Scientist: What is the target?

Colleague: HigB-2, the toxin of a bacterial toxin-antitoxin pair. The site is a largely helical surface mixing acidic and hydrophobic side chains.

Scientist: Here is the target sequence: MLTFIELHPFATVRDKYLNDDEFAALQLYLTEHPDKGDVIPHSGGCRKLRWAIEGRGKRGGVRVIYFLRLNPGQIVLVTMYAKNVQENIDPKLLRRLKEVFENG

And the starting binder, a nanobody: QVQLQESGGGLVQAGGSLRLSCAVSGIPSGTYVNYWYRQAPGKQRELVAIIMKSGKTKYADSAKGRFTISRDNTKNTVYLQMDNLKPEDTAVYYCNAYRGRAQYWGQGTQVTVSS

In silico complex, binder last:
């Protein structure tokens, strides 16, 4: 079982994309499928999940960037964005965010 | 001040049932998402069931078909009905309320299922 941590970039944008109920659905999905997101090369192990918000049709597509911390079993939510806003995030930025979290 | 108080845990034989309650105070009913989690000895905490603000429910695979989450808005109380209990359901069960980035936890209630 994994617990969830929201990094500042995720927390800053979450309400723009997800209400509390929609966030709960995402959390259950990631709990059951923690490795479903595609690994982002050179990011230090961050993953990108393509997520369709239930009930929003095709316009509800978002990308969720996260990584797994197996000791103590956490899902760390890094950031998110709509599929039509940007295609990729700089892997070097993601690696630095992960390093800051793990050292802090 | 938000408080969550679990109750209803105990010792039960395999195949039996328990109903857990989570009394919530300090936030209005229907304004928060409720989760039930559990943590078995030596294992990580796991999500069991969710009841959303809308009233929609979702379950982890381990709980589907056996557990039912519900909410009584007049009592501001969330329930977890657990049927056909198995020894592997033995754990401390925690209630959690999530509202606008704030999380609130109860202290947990022990469920022990004997064979």

Numbering runs sequentially along each chain, without an antibody scheme. How do they meet?

Colleague: Nothing here is measured; all structures and effects on binding are computed. The binder's CDR1 and CDR2 cover the target helix running from Asp20 past Leu28, while CDR3 reaches the target's Glu6, Arg14 and Asp15. We compare each mutant with the parent, the best design so far.

Scientist: I claim M52Y/Y98R/G100R binds better than the parent. Do you agree?

Colleague: No, it is predicted to bind far worse, with no reliable pose. In the parent, Met52 rests on the target's Asp21, Ala24 and Ala25, Tyr98 hydrogen-bonds to Glu6 and Arg14, and Gly100's backbone bonds to Asp20. Added bulk may crowd this surface, but no single substitution can be blamed.

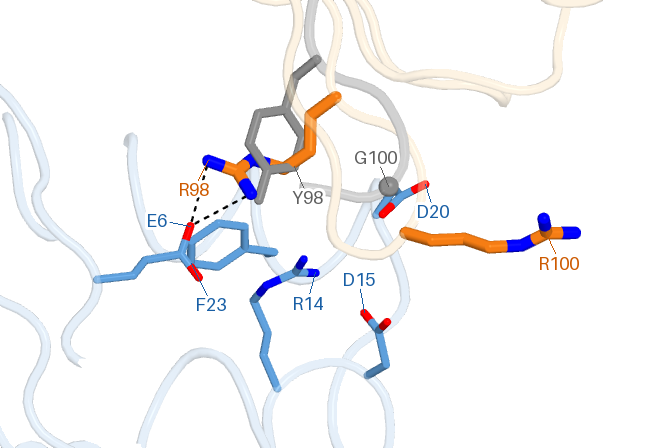
Y98R and G100R near the target's Glu6, Arg14 and Asp20, with old side chains gray, new ones orange and target residues blue. Here and below, any dashes link polar atoms that lie close in one sampled model; the description keeps to bonds found in a majority of the models.

Scientist: Would you expect S54D/R99E/G100K to loosen the hold?

Colleague: Yes, the predicted hold is far looser, and the pose uncertain. The backbones of Ser54 and Gly100 normally bond to the target's Asp21 and Asp20, and Arg99 grazes Asp20. New carboxylates near that acidic pair plausibly repel it.

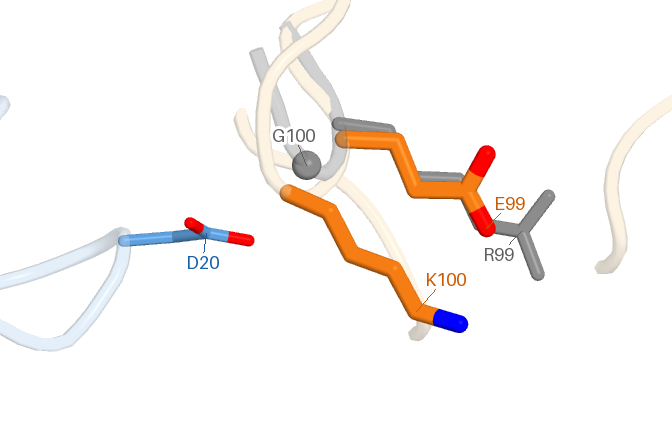
G100K and R99E beside the target's Asp20.

Scientist: Does Y35D/M52V/R99Y bind less well than the parent?

Colleague: Yes, far less well in the prediction, which cannot place it confidently. Tyr35 in CDR1 lies against the target's Ala24 and Gln27 and hydrogen-bonds to the latter. Aspartate probably cannot replace that ring, and valine has less reach than Met52.

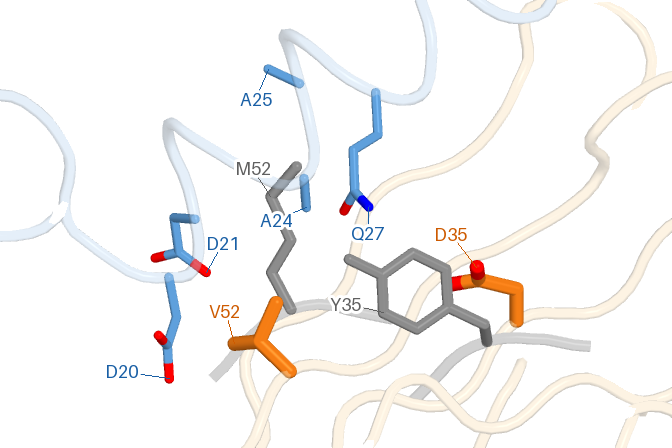
M52V and Y35D with the target's Asp21, Ala24, Ala25 and Gln27.

Scientist: Could K53G/Y98T/R101S boost affinity?

Colleague: No, predicted affinity falls sharply, and no dependable pose emerges. Lys53 in CDR2 forms a salt bridge with the target's Asp20, and Arg101 in CDR3 with Asp15. Removing both charges along with Tyr98's ring may sacrifice too much at once.

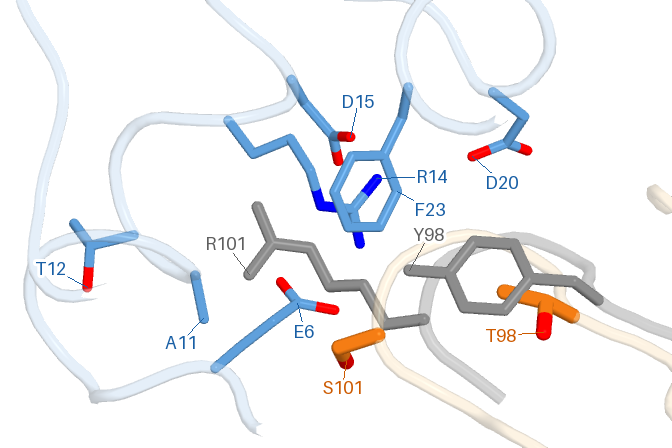
R101S and Y98T near the target's Glu6, Arg14, Asp15 and Phe23.

Scientist: Suppose I say Y35L/R99W/R101Y is a better binder.

Colleague: The prediction disagrees: it is far worse, with no settled pose. Leucine cannot make Tyr35's hydrogen bond to the target's Gln27, and CDR3 trades two positive charges for bulky rings, which may suit the acidic surroundings poorly.

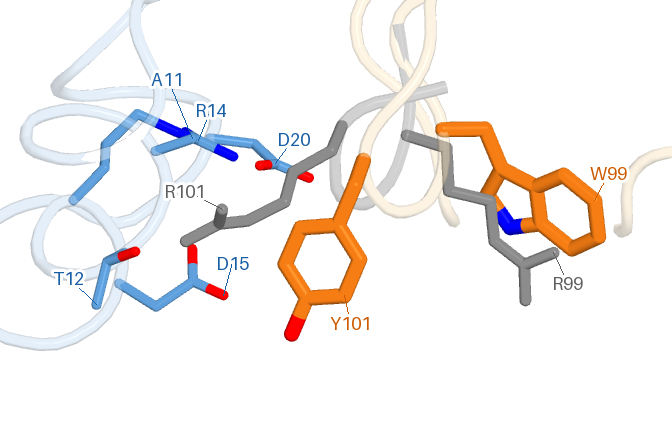
R101Y and R99W laid onto the parent's pose, near the target's Arg14, Asp15 and Asp20.

Scientist: Would Y98Q loosen the grip?

Colleague: No, it is predicted to tighten it, so this becomes the parent. Tyr98 bonds to the target's Glu6 and Arg14 and presses on Arg14, Asp20 and Phe23, whereas Gln98 keeps only the Phe23 contact. The contacts don't explain the gain, though a flexible side chain may fit more easily than a ring.

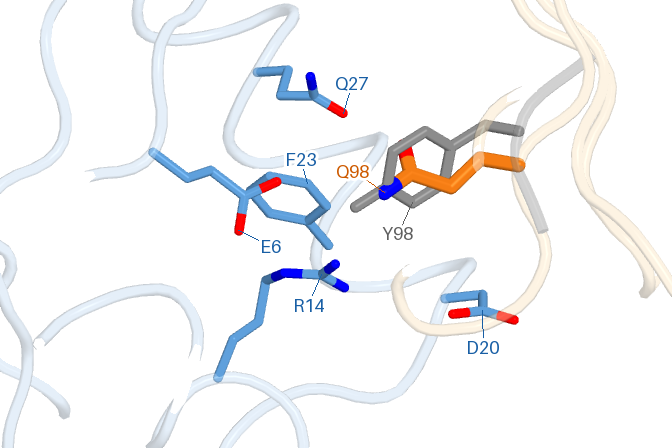
Y98Q with the target's Glu6, Arg14, Asp20 and Phe23.

Scientist: Does K53R/K58L/Q98R bind less well than this parent?

Colleague: No, it is predicted to bind better, and all three substitutions carry forward. Arg98 still touches the target's Phe23 and adds a salt bridge to Glu6, despite the like charge of nearby Arg14. At binder position 53, the salt bridge moves from Asp20 to Asp21. Leu58 in CDR2 gives up lysine's bridge to Glu54 but stays against Ala25 and Leu28, a natural setting for a hydrophobic residue. The binder's framework Glu46 also picks up the target's Met1. We can't divide the credit, but Arg98 alone seems unlikely to explain the first mutant's result.

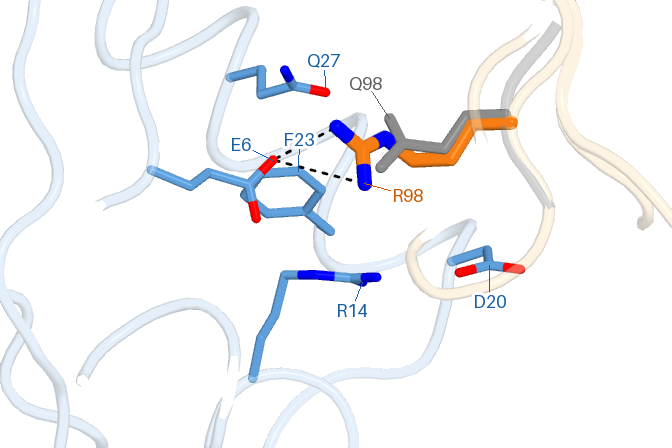
Q98R with the target's Glu6, Arg14 and Phe23.

Scientist: Might Y35V/L58I/R98Y strengthen binding?

Colleague: No, modelled binding is much weaker, and the pose unreliable. Tyrosine cannot keep Arg98's salt bridge to the target's Glu6, and valine lacks Tyr35's ring and hydroxyl for Gln27. Both losses could matter, and they obscure any effect of Ile58.

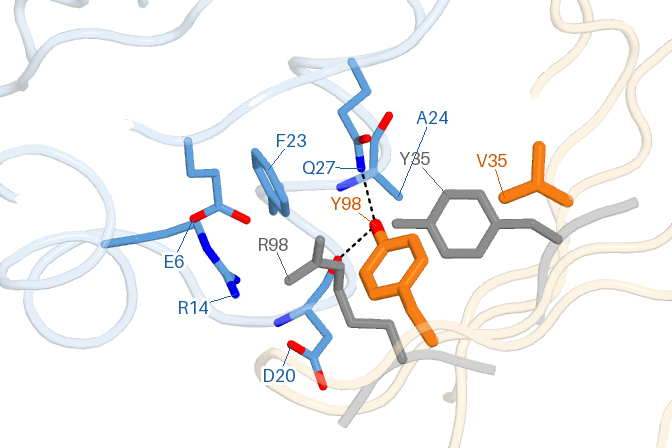
R98Y and Y35V near the target's Glu6, Phe23, Ala24 and Gln27.

Scientist: My claim is that Y35S/R53N/L58M beats the parent. Agreed?

Colleague: No, it is predicted to be far worse. Ser35 makes no lasting contact, and Asn53 keeps the backbone bond to the target's Asp21 but loses the packing and salt bridge. Met58 covers Ala25 and Leu28 as leucine does, so I suspect the other two substitutions. A salt bridge gained between the binder's Arg101 and the target's Asp15 doesn't compensate.

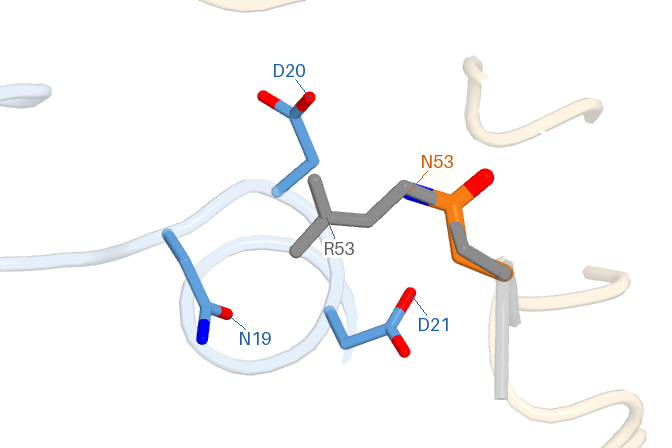
R53N beside the target's Asn19, Asp20 and Asp21.

Scientist: Do you expect M52F/R53K/L58K to weaken the hold?

Colleague: Yes, the computed hold is much weaker. Phe52 adds the target's Ala24 to methionine's contacts, Lys53 bridges to Asp20 instead of Asp21, and Lys58 keeps Leu28 but leaves Ala25. Those modest shifts hardly explain so large a drop. The lysines undo earlier substitutions, and the rigid ring may fit awkwardly.

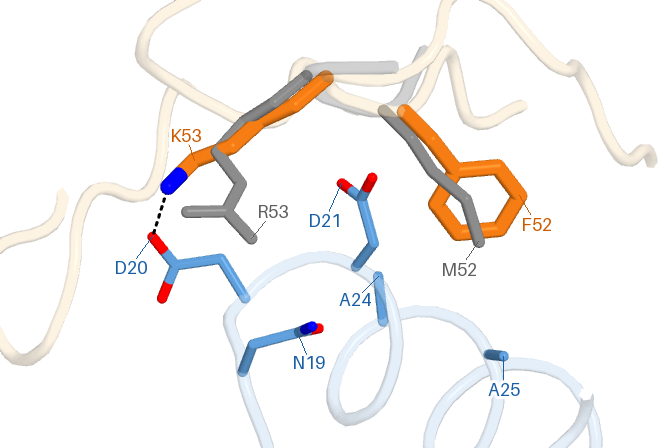
R53K and M52F with the target's Asp20, Asp21, Ala24 and Ala25.

Scientist: Is Y35P/I50T/R53N a poorer binder than the parent?

Colleague: Yes, far poorer by prediction, with no trustworthy pose. Tyr35 and CDR2's Ile50 both cover the target's Ala24. Proline may distort the binder's strand, threonine offers less hydrophobic surface, and asparagine has no charge to pair with Asp21.

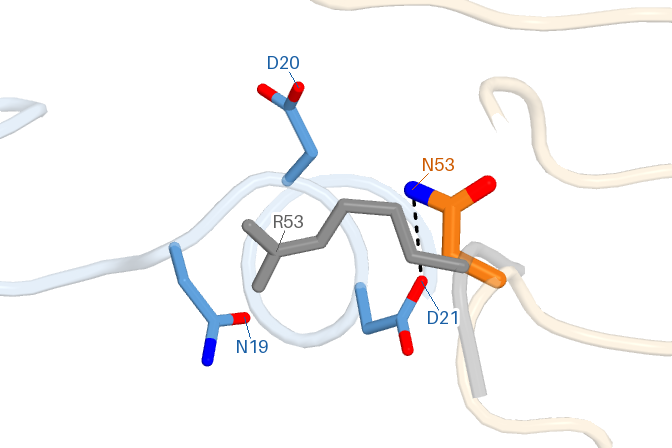
R53N near the target's Asn19, Asp20 and Asp21.

Scientist: Could G100S raise affinity?

Colleague: No, predicted affinity stays about level, so the parent stands. Serine keeps glycine's backbone bonds to the target's Arg14 and Asp20, and its hydroxyl adds one to Asp15. That bond may merely replace bonds to water.

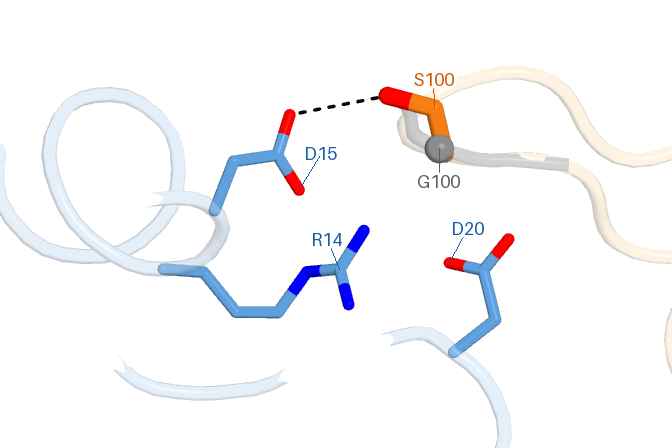
G100S with the target's Arg14, Asp15 and Asp20.

Scientist: I propose that M52L/G100S/R101N is a better binder. Agree or disagree?

Colleague: Agree, it is predicted to bind better and becomes the parent. Ser100 again reaches the target's Asp15. Asn101 keeps arginine's bond to the backbone of Ala11, loses that to Thr12 and gains one to Arg14, plausibly an easier neighbor for a neutral amide than for another positive charge. Leu52 stays on Asp21 but leaves Ala25. Since G100S alone changes little, the gain probably involves Leu52, Asn101 or the combination.

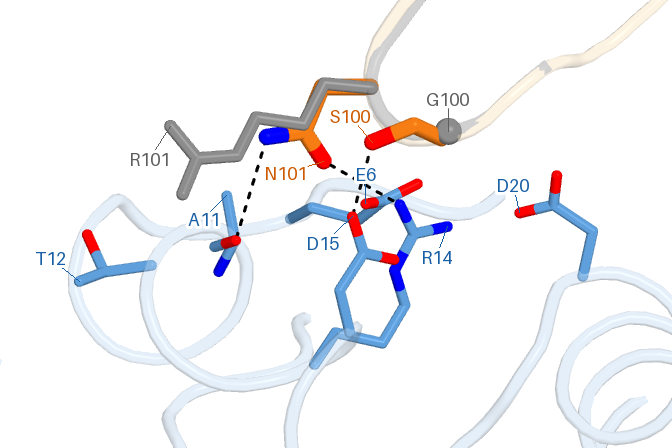
G100S and R101N with the target's Ala11, Arg14, Asp15 and Asp20.

Scientist: Would Y35R/L52I/R53Y loosen the hold?

Colleague: Yes, greatly, according to the prediction, and the pose is doubtful. Tyrosine cannot form Arg53's salt bridge to the target's Asp21, while Arg35 puts a charge where a ring covered Ala24. Isoleucine's different branching may also disturb Leu52's fit against Asp21.

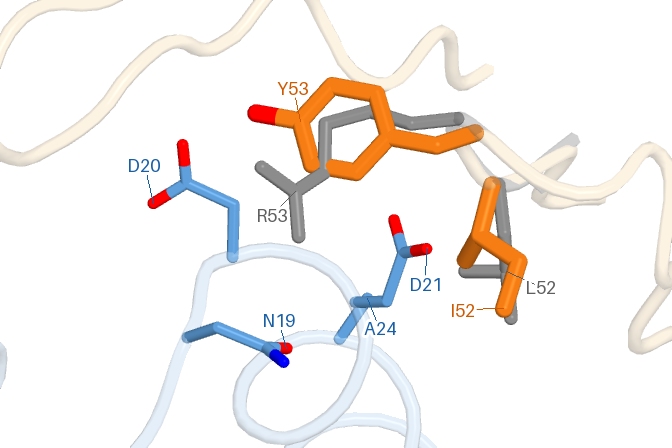
R53Y and L52I laid onto the parent's pose, near the target's Asp20, Asp21 and Ala24.

Scientist: Does R53N/K56R/R99Y bind less well?

Colleague: Yes, it is predicted to bind far less well. None of the new residues holds a steady contact, so Arg53's bridge to the target's Asp21 goes, as does the bridge from CDR2's Lys56 to Glu54. The binder's Tyr35, Gln44 and Ser54 also lose contacts with Ala24, Pro72 and Asp21 respectively, suggesting the whole interface slips.

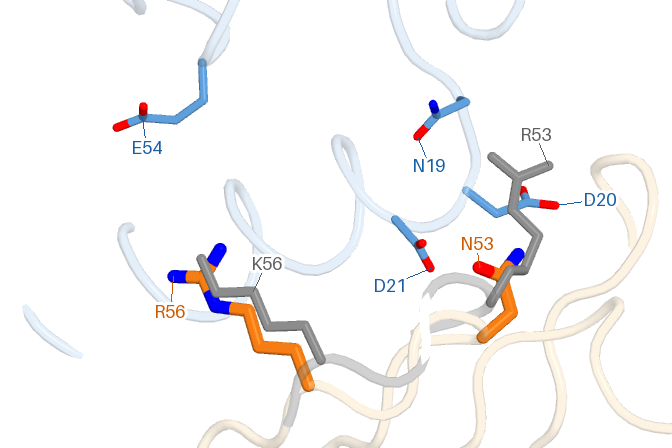
R53N and K56R with the target's Asp20, Asp21 and Glu54.

Scientist: Could G30S improve binding?

Colleague: No, binding is expected to stay about the same, and the parent is kept. Neither glycine nor serine at this CDR1 position touches the target consistently, which probably explains it.

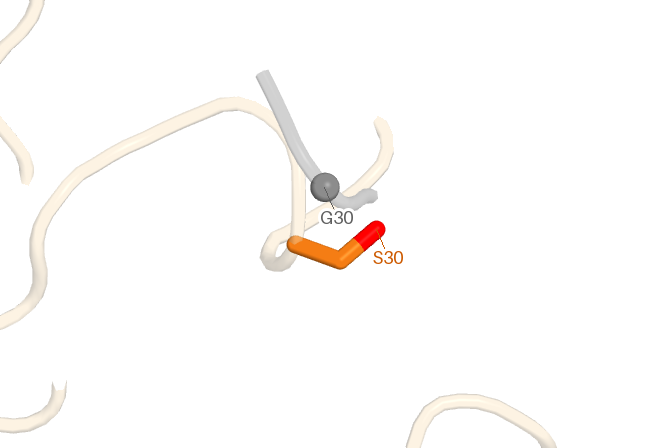
G30S, with no target residue close enough to be drawn.

Scientist: I claim R98L/R99M/Q103I outdoes the parent. Do you agree?

Colleague: No, it is predicted to be far worse, without a credible pose. Leucine might still touch the target's Phe23 but cannot replace Arg98's bridge to Glu6. Arg99 and Gln103 only brush Asp20 and Glu6, yet making this much of CDR3 hydrophobic probably suits those acids poorly.

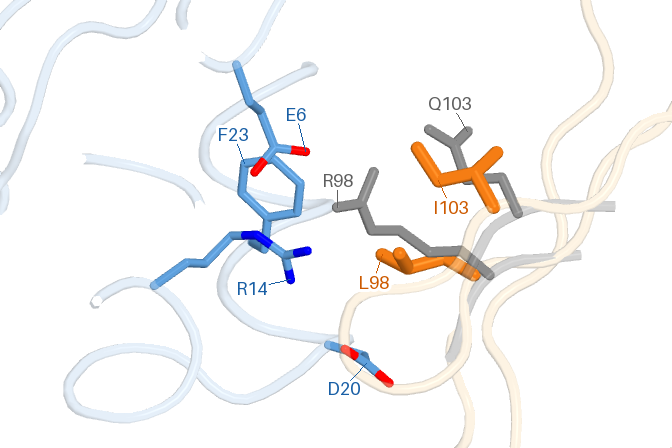
R98L and Q103I near the target's Glu6, Arg14, Asp20 and Phe23.

Scientist: Which design is best overall?

Colleague: The one carrying M52L/K53R/K58L/Y98R/G100S/R101N, predicted to bind far better than the start, with a confidently modelled interface. Its sequence is: QVQLQESGGGLVQAGGSLRLSCAVSGIPSGTYVNYWYRQAPGKQRELVAIILRSGKTLYADSAKGRFTISRDNTKNTVYLQMDNLKPEDTAVYYCNARRSNAQYWGQGTQVTVSS

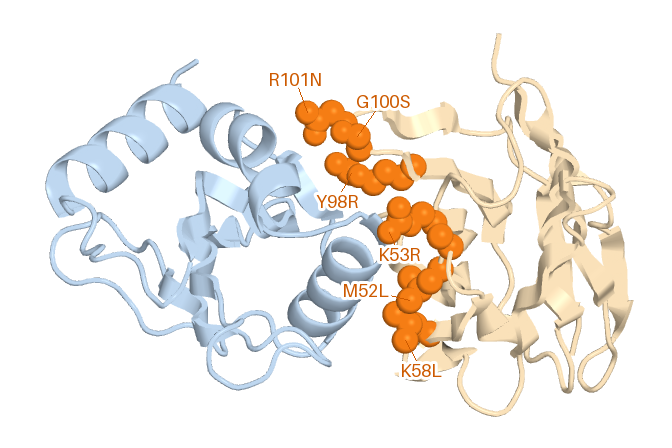
The whole final complex, with the target pale blue, the binder pale orange and side chains that differ from the start as orange spheres.

Scientist: So what does this target want from a binder?

Colleague: The predictions favor positive charges facing its acids: the binder's Arg53 at Asp21, Lys56 at Glu54 and Arg98 at Glu6. Position 98 seems to prefer a flexible polar side chain that still reaches the target's Phe23, as even glutamine beats tyrosine there.

Along the target helix, they favor Tyr35 against Ala24 and Gln27, with the binder's aliphatic Val33, Leu47, Ile50, Leu52 and Leu58 covering the stretch from Asp20 to Leu28. Near the target's Arg14 and Asp15, compact neutral hydrogen-bonding residues such as Ser100 and Asn101 fit well.

They argue against replacing Tyr35 or Arg99, removing the charge at binder position 53, putting rings at 52 or long basic side chains at 100, and bringing acids near the target's Asp20 and Asp21. Each of those comes only alongside other substitutions, so treat them as cautions drawn from combinations.